Student: The target is UPF0145 protein BK127_41960, from an unclassified Paenibacillus.

Target sequence: MIVTTTALVEGSPVKQYVGIATGEVIMAANVGRDILASFTDLVGGRSKAYETKLIEARDEAFKEMTQEASQMGANAIIGVDVNYEVVRQGMLMVAVSGTAVII

Starting binder: SEYLSLMYRDEDGRIVLSIDALARSIIRRVRDELRRTARFRVTRDGDTYTFRFPPGDYDGADAAIRAIERIAAQ

Predicted structure:
Amino acid sequence: MIVTTTALVEGSPVKQYVGIATGEVIMAANVGRDILASFTDLVGGRSKAYETKLIEARDEAFKEMTQEASQMGANAIIGVDVNYEVVRQGMLMVAVSGTAVII
Amino acid sequence: SEYLSLMYRDEDGRIVLSIDALARSIIRRVRDELRRTARFRVTRDGDTYTFRFPPGDYDGADAAIRAIERIAAQ
């Protein structure tokens, strides 16, 4: 299945718009309250373990979205967007969305 | 005690809670506490423990998260 952030796949026009596909993963950590309080500082000094887990969360969110799109009969997802949101102290949501299509 | 966890839904709609824990005793305590109040399956792969709750059982998953937070804070 093709998954892209672009609005179209060049050379493969959309034949059918099937729907919206999404994936959500919540990442939580307990490594001390000061570190949990500073999820917004992940970019500036996060450890390798946090970086690796964040990548895993994103990959799982994409897997969920892709499975939903496949179940809807799509062969591509266009206009994919990835969002990272702090839900609360120590808890980060990775949310992905895209338009499931047949090309 | 340190841990990193992911919570998501699998392809069957089950709620999955995957935990990388530094201490097996914390996982054992969480499982023992939850055994009486929630239905779940737990599997282990290396240092990762995975709890699977029935589809739509957000109360069970929430209870698990709350238990982990409480026990890990001790």

Tutor: All structures and binding outcomes here are computed predictions, not measurements.

Student: Do the binder changes L4→R and R9→Y raise binding?

Tutor: They don't; predicted binding falls sharply. In the binder's first strand, L4 rests against target A29, A49, Y50 and K53, while R9 forms salt bridges with target E24 and E64. The variant has no reliable pose, but placing a positive charge near K53 and removing those bridges could both hurt.

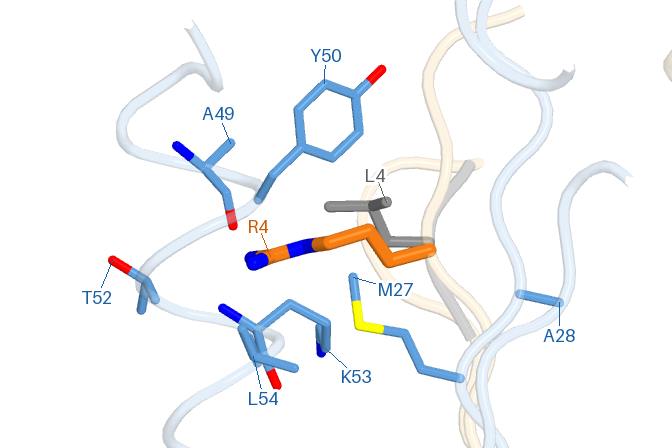
L4→R overlaid on the parent's pose near target A49, Y50 and K53, with the old side chain gray, the new orange and target residues blue. Dashes in these pictures mark polar contacts in a single prediction; the text counts only contacts that most of the models share.

Student: Would you expect E2→P and S5→A to help engagement?

Tutor: No, predicted engagement seems unaffected, so the parent stays. Loop position 2 gives up target V31 and only grazes N30. A5 keeps the hydrogen bond to target A28, which joins backbones and needs no serine hydroxyl.

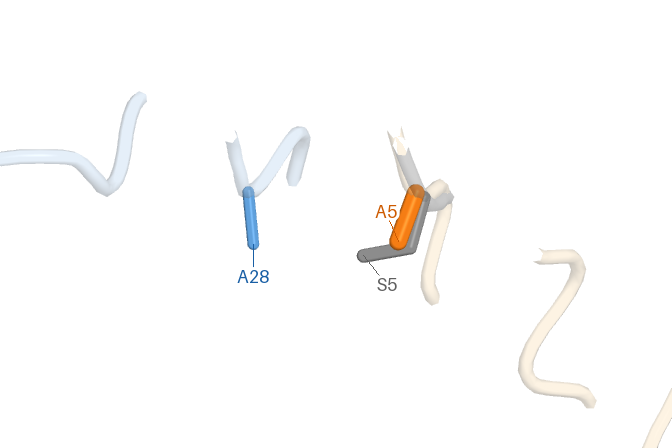
S5→A beside target A28.

Student: If we introduce L4→H and E69→S, should the binder improve?

Tutor: No, expect a steep decline, with no dependable pose. Histidine is more polar than the leucine lying against target A29 and Y50, and serine removes the second helix's charge partner for target R88. Either could be responsible.

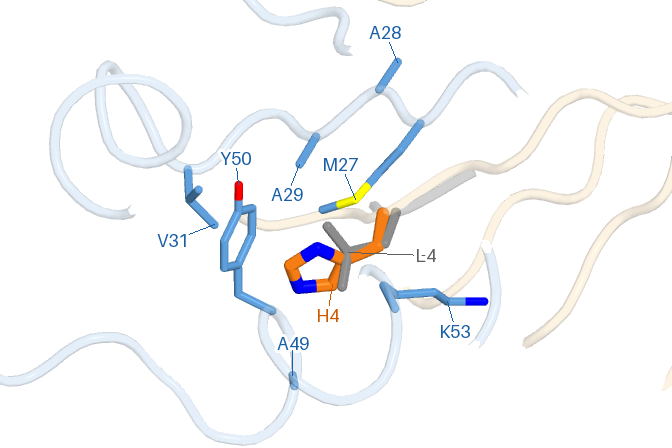
L4→H near target A29, A49, Y50 and K53.

Student: Do L4→M and E11→L raise binding?

Tutor: They don't; predicted binding is flat, and neither is kept. Methionine, flexible and nonpolar, retains leucine's contacts. Loop residue L11 settles against target Q67 without evident benefit.

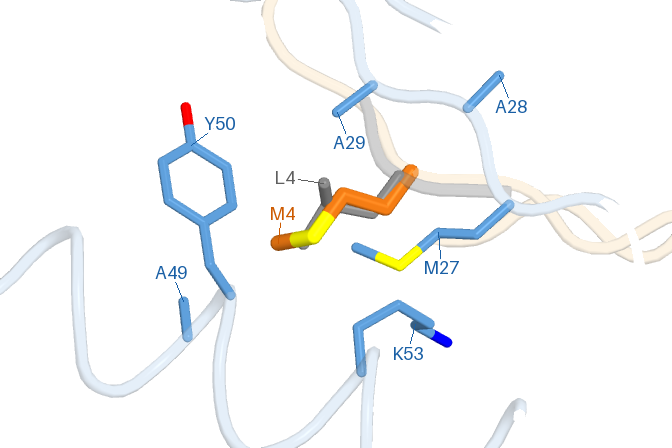
L4→M among target A29, A49, Y50 and K53.

Student: Would Y3→Q and L6→D help engagement?

Tutor: No, they should hinder it severely. In the parent, Y3 lies against target A29 and N30, and L6 sits among target V25, M27, K53, E56 and A57. No trustworthy pose emerges; burying aspartate in that partly nonpolar site near E56 is plausibly costly.

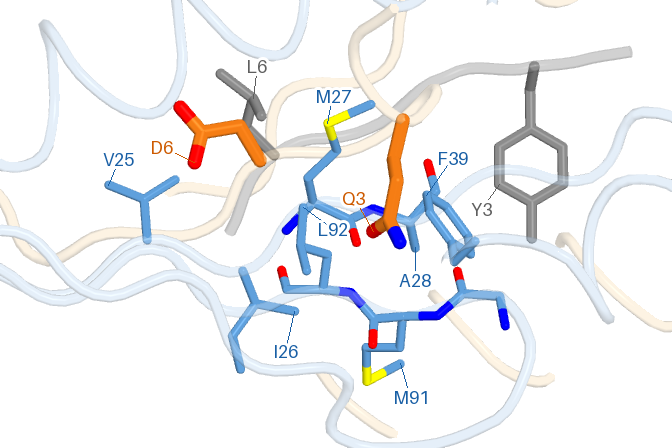
L6→D and Y3→Q overlaid on the parent's pose, with target V25, M27 and A28.

Student: With L6→V, R9→A, D45→S and G60→A, should we expect improvement?

Tutor: No, expect a large decline, with the binder's placement uncertain. D45 and G60 have no stable target contacts, so suspicion falls on the shorter side chain at 6 and the removal of R9's charge, though neither is isolated.

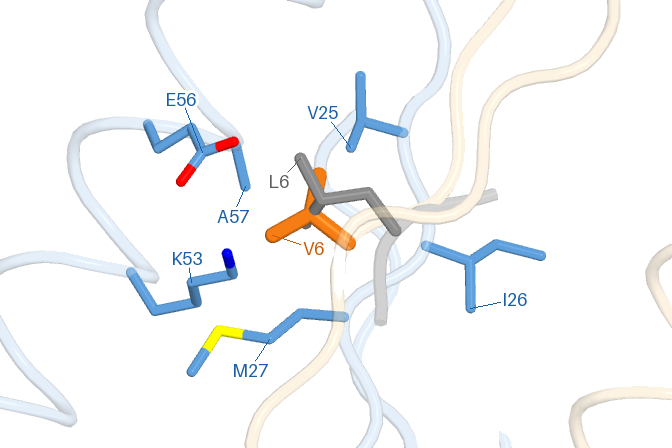
L6→V near target V25, M27, K53 and A57.

Student: Do E2→D, S5→A, M7→I and E11→A raise binding?

Tutor: They do in the prediction, and this becomes the parent. A5 and I7 keep their backbone bonds to target A28 and I26. Binder Y3 gains contact with target A28, and R9 adds a backbone hydrogen bond to target E64. However, D2 sits near the like-charged target D34, and A11 only brushes target Q67, so no single change clearly explains the gain.

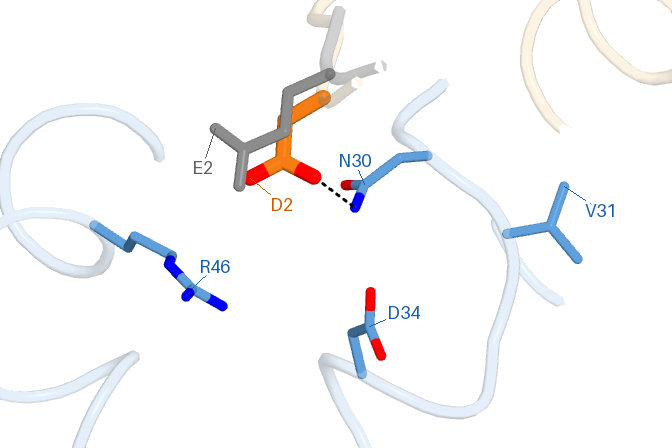
E2→D near target N30, V31 and D34.

Student: Would I19→V and I65→L help engagement?

Tutor: Yes, they should help, and both carry forward. Position 65, in the second helix, moves from target M91 to A28, which binder Y3 stops touching. V19, in the second strand, stays off the interface. Leucine's shape may fit better, but the contacts leave the reason open.

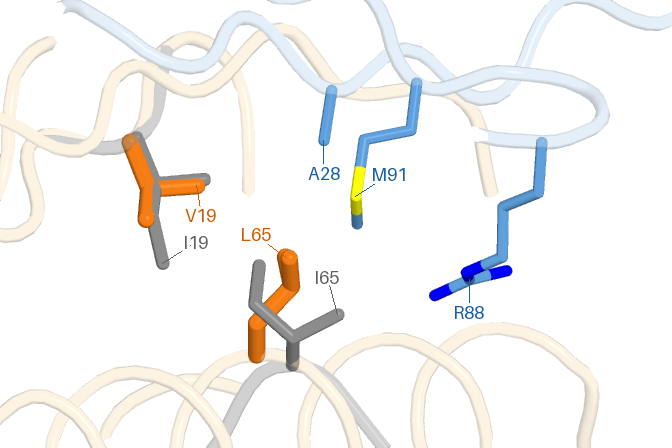
I65→L and I19→V, with target A28, R88 and M91.

Student: If we introduce D62→F and I68→V, should the binder improve?

Tutor: Yes, improvement is expected, and both second-helix changes join the parent. D62 has no lasting target contact, whereas F62 covers target I26 and M91. An aromatic ring suits that nonpolar patch and may explain the gain, although V68 could contribute without touching the target.

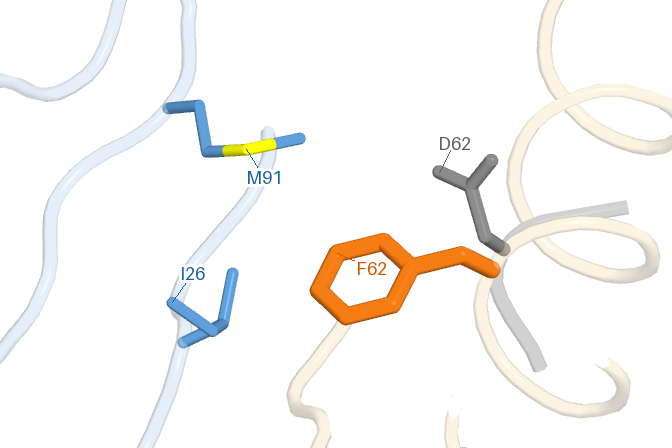
D62→F beside target I26 and M91.

Student: Do S1→T and L4→E raise binding?

Tutor: They don't; they lower predicted binding. T1 keeps the backbone bond to target N30, but E4 retains only target K53, losing A29, A49 and Y50. The site seems to prefer nonpolar bulk even to a charge that complements the lysine.

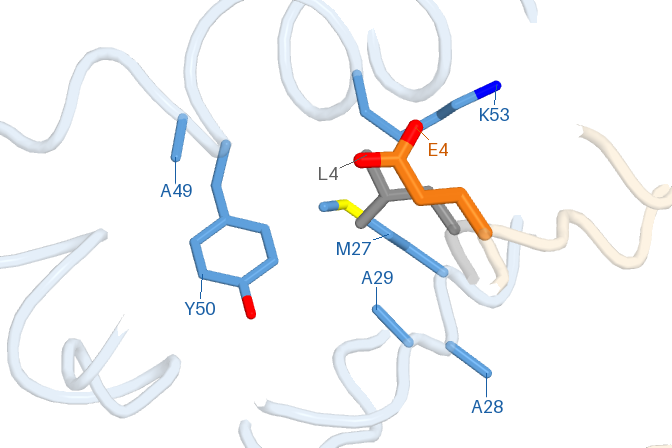
L4→E near target A29, A49, Y50 and K53.

Student: Would D2→T, Y3→V, I7→H and A11→V help engagement?

Tutor: No, they should hinder it greatly, leaving no credible pose. The parent's loop positions 2 and 11 hardly meet the target, while Y3 and I7 pair with the backbone of target N30 and I26. Disturbed strand pairing is one possible cause.

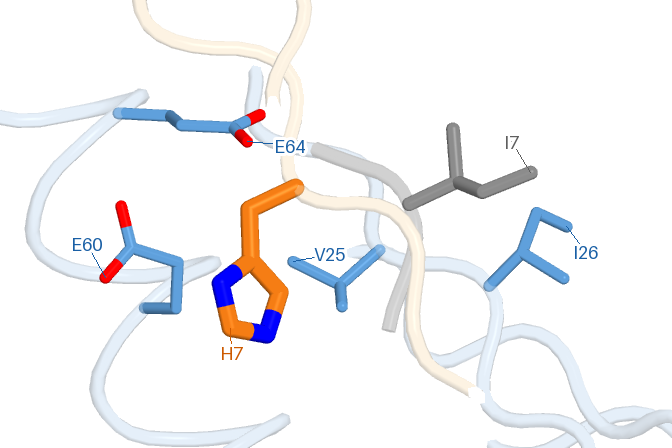
I7→H overlaid on the parent's pose near target V25 and I26.

Student: With Y3→W, R9→A, E69→N and A72→F, should we expect improvement?

Tutor: No, expect a decline. W3 lies along target A28, A29 and N30 but loses the backbone bond. A9 and N69 give up the salt bridges to target E24, E64 and R88, and F72 merely skims target N30. The added rings apparently cannot replace those polar links.

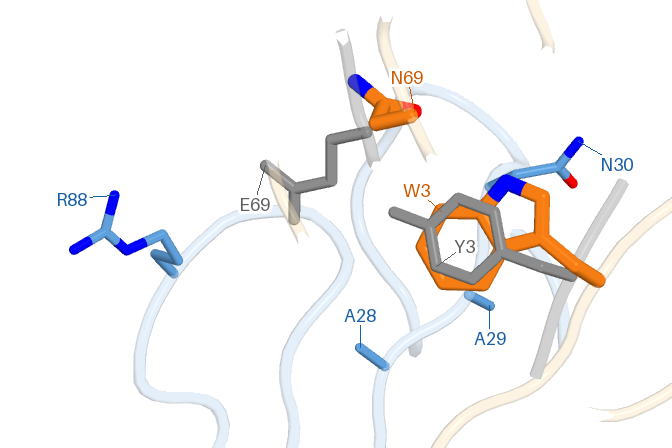
Y3→W and E69→N, with target A28, A29, N30 and R88.

Student: Do A5→M and R9→Y raise binding?

Tutor: They don't; modelled binding drops steeply. Y9 scarcely reaches target E60 and E64 and cannot form arginine's salt bridges. M5 leans on target A28, while binder L65 loses that contact and F62 loses target M91, suggesting that bulk at 5 crowds the helix.

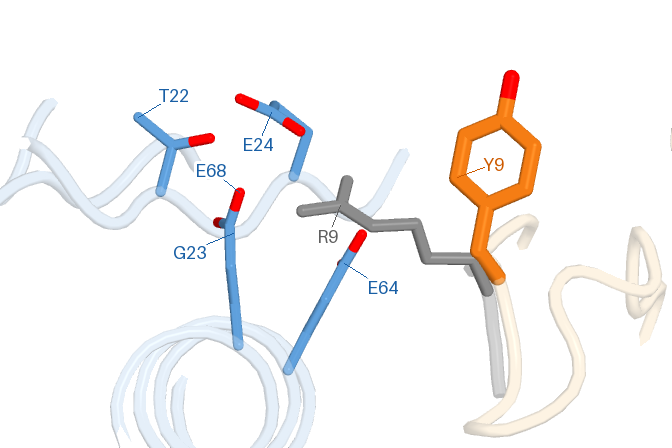
R9→Y near target T22, E24 and E64.

Student: Would Y3→W and A5→R help engagement?

Tutor: No, they should hinder it badly. The parent's Y3 and A5 pair with target N30 and A28. Larger side chains might crowd this stretch, though without a settled pose that remains a guess.

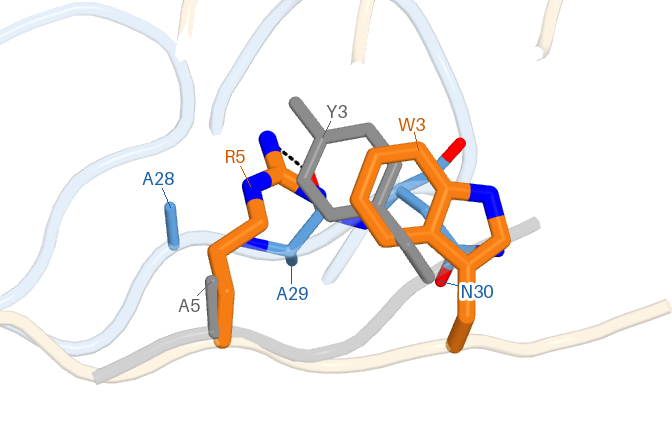
Y3→W and A5→R beside target A28, A29 and N30.

Student: If we introduce A5→I, L6→R, I7→V and D20→R, should the binder improve?

Tutor: No, expect a major decline and no reliable pose. R6 puts charge where leucine meets target V25 and M27, and R20, in the second strand, replaces target K53's salt-bridge partner with a like charge. Both look unfavorable, but the other changes may share the blame.

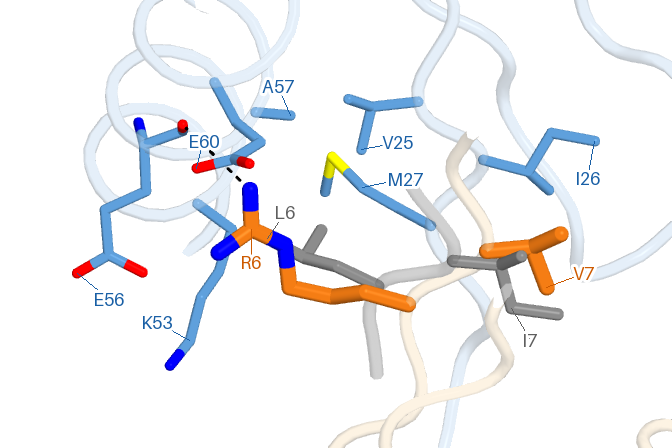
L6→R and I7→V near target V25, I26, M27 and K53.

Student: Do Y3→T and D20→E raise binding?

Tutor: They don't; computed binding falls. E20 preserves the salt bridge to target K53. T3 touches target V31 instead of A29 and N30 and loses its backbone bond, making it the likelier cause.

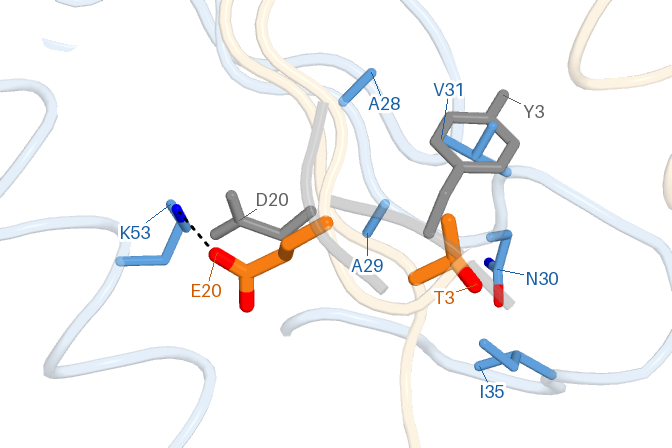
Y3→T and D20→E, with target A29, N30, V31 and K53.

Student: Would Y3→F, F62→H, E69→I and A72→Q help engagement?

Tutor: No, they should hinder it. F3 still meets target N30 but loses the backbone bond and the A29 contact. H62 only grazes target I26 and M91, I69 drops the bridge to target R88, and Q72 makes no stable contact. Any of these losses could matter.

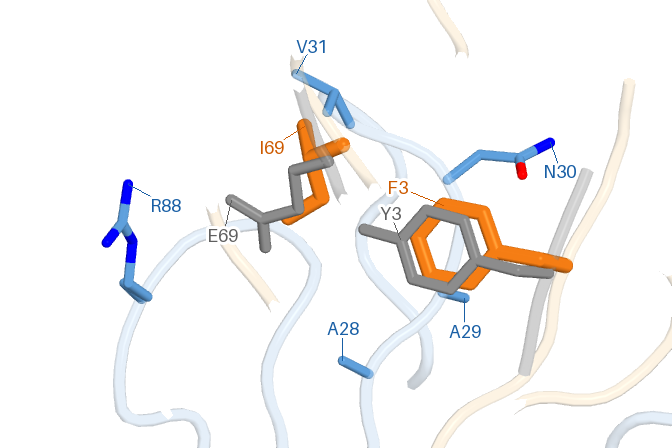
Y3→F and E69→I, with target A29, N30 and R88.

Student: Which design comes out best?

Tutor: The parent from round nine, predicted to bind far better than the start, with a confidently modelled interface. It carries E2→D, S5→A, M7→I, E11→A, I19→V, D62→F, I65→L and I68→V.

Final binder: SDYLALIYRDADGRIVLSVDALARSIIRRVRDELRRTARFRVTRDGDTYTFRFPPGDYDGAFAALRAVERIAAQ

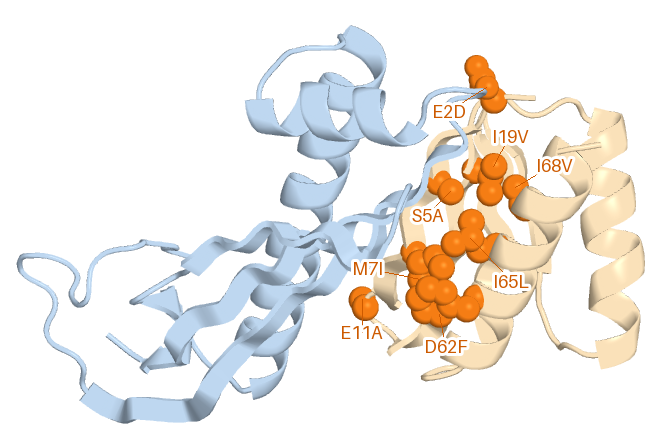
The final complex, with the target pale blue, the binder pale orange and side chains that differ from the start as orange spheres.

Student: What does this target want from a binder?

Tutor: The predictions favor a first strand whose positions 3, 5 and 7 pair with the backbone of target N30, A28 and I26. They prefer tyrosine at 3, a small residue at 5, and isoleucine or methionine at 7. Leucine or methionine at 4 and leucine at 6 suit the sites between the target's strand and helix. From the binder's second helix, F62 covers target I26 and M91, and L65 meets target A28. Around these, binder R9 pairs with target E24 and E64, binder D20 with target K53, and binder E69 with target R88.

Every round combines changes, so individual preferences are inferences. Still, the predictions argue against polar or charged residues at 4 and 6, bulk at 5, replacing Y3, and giving up the salt bridges.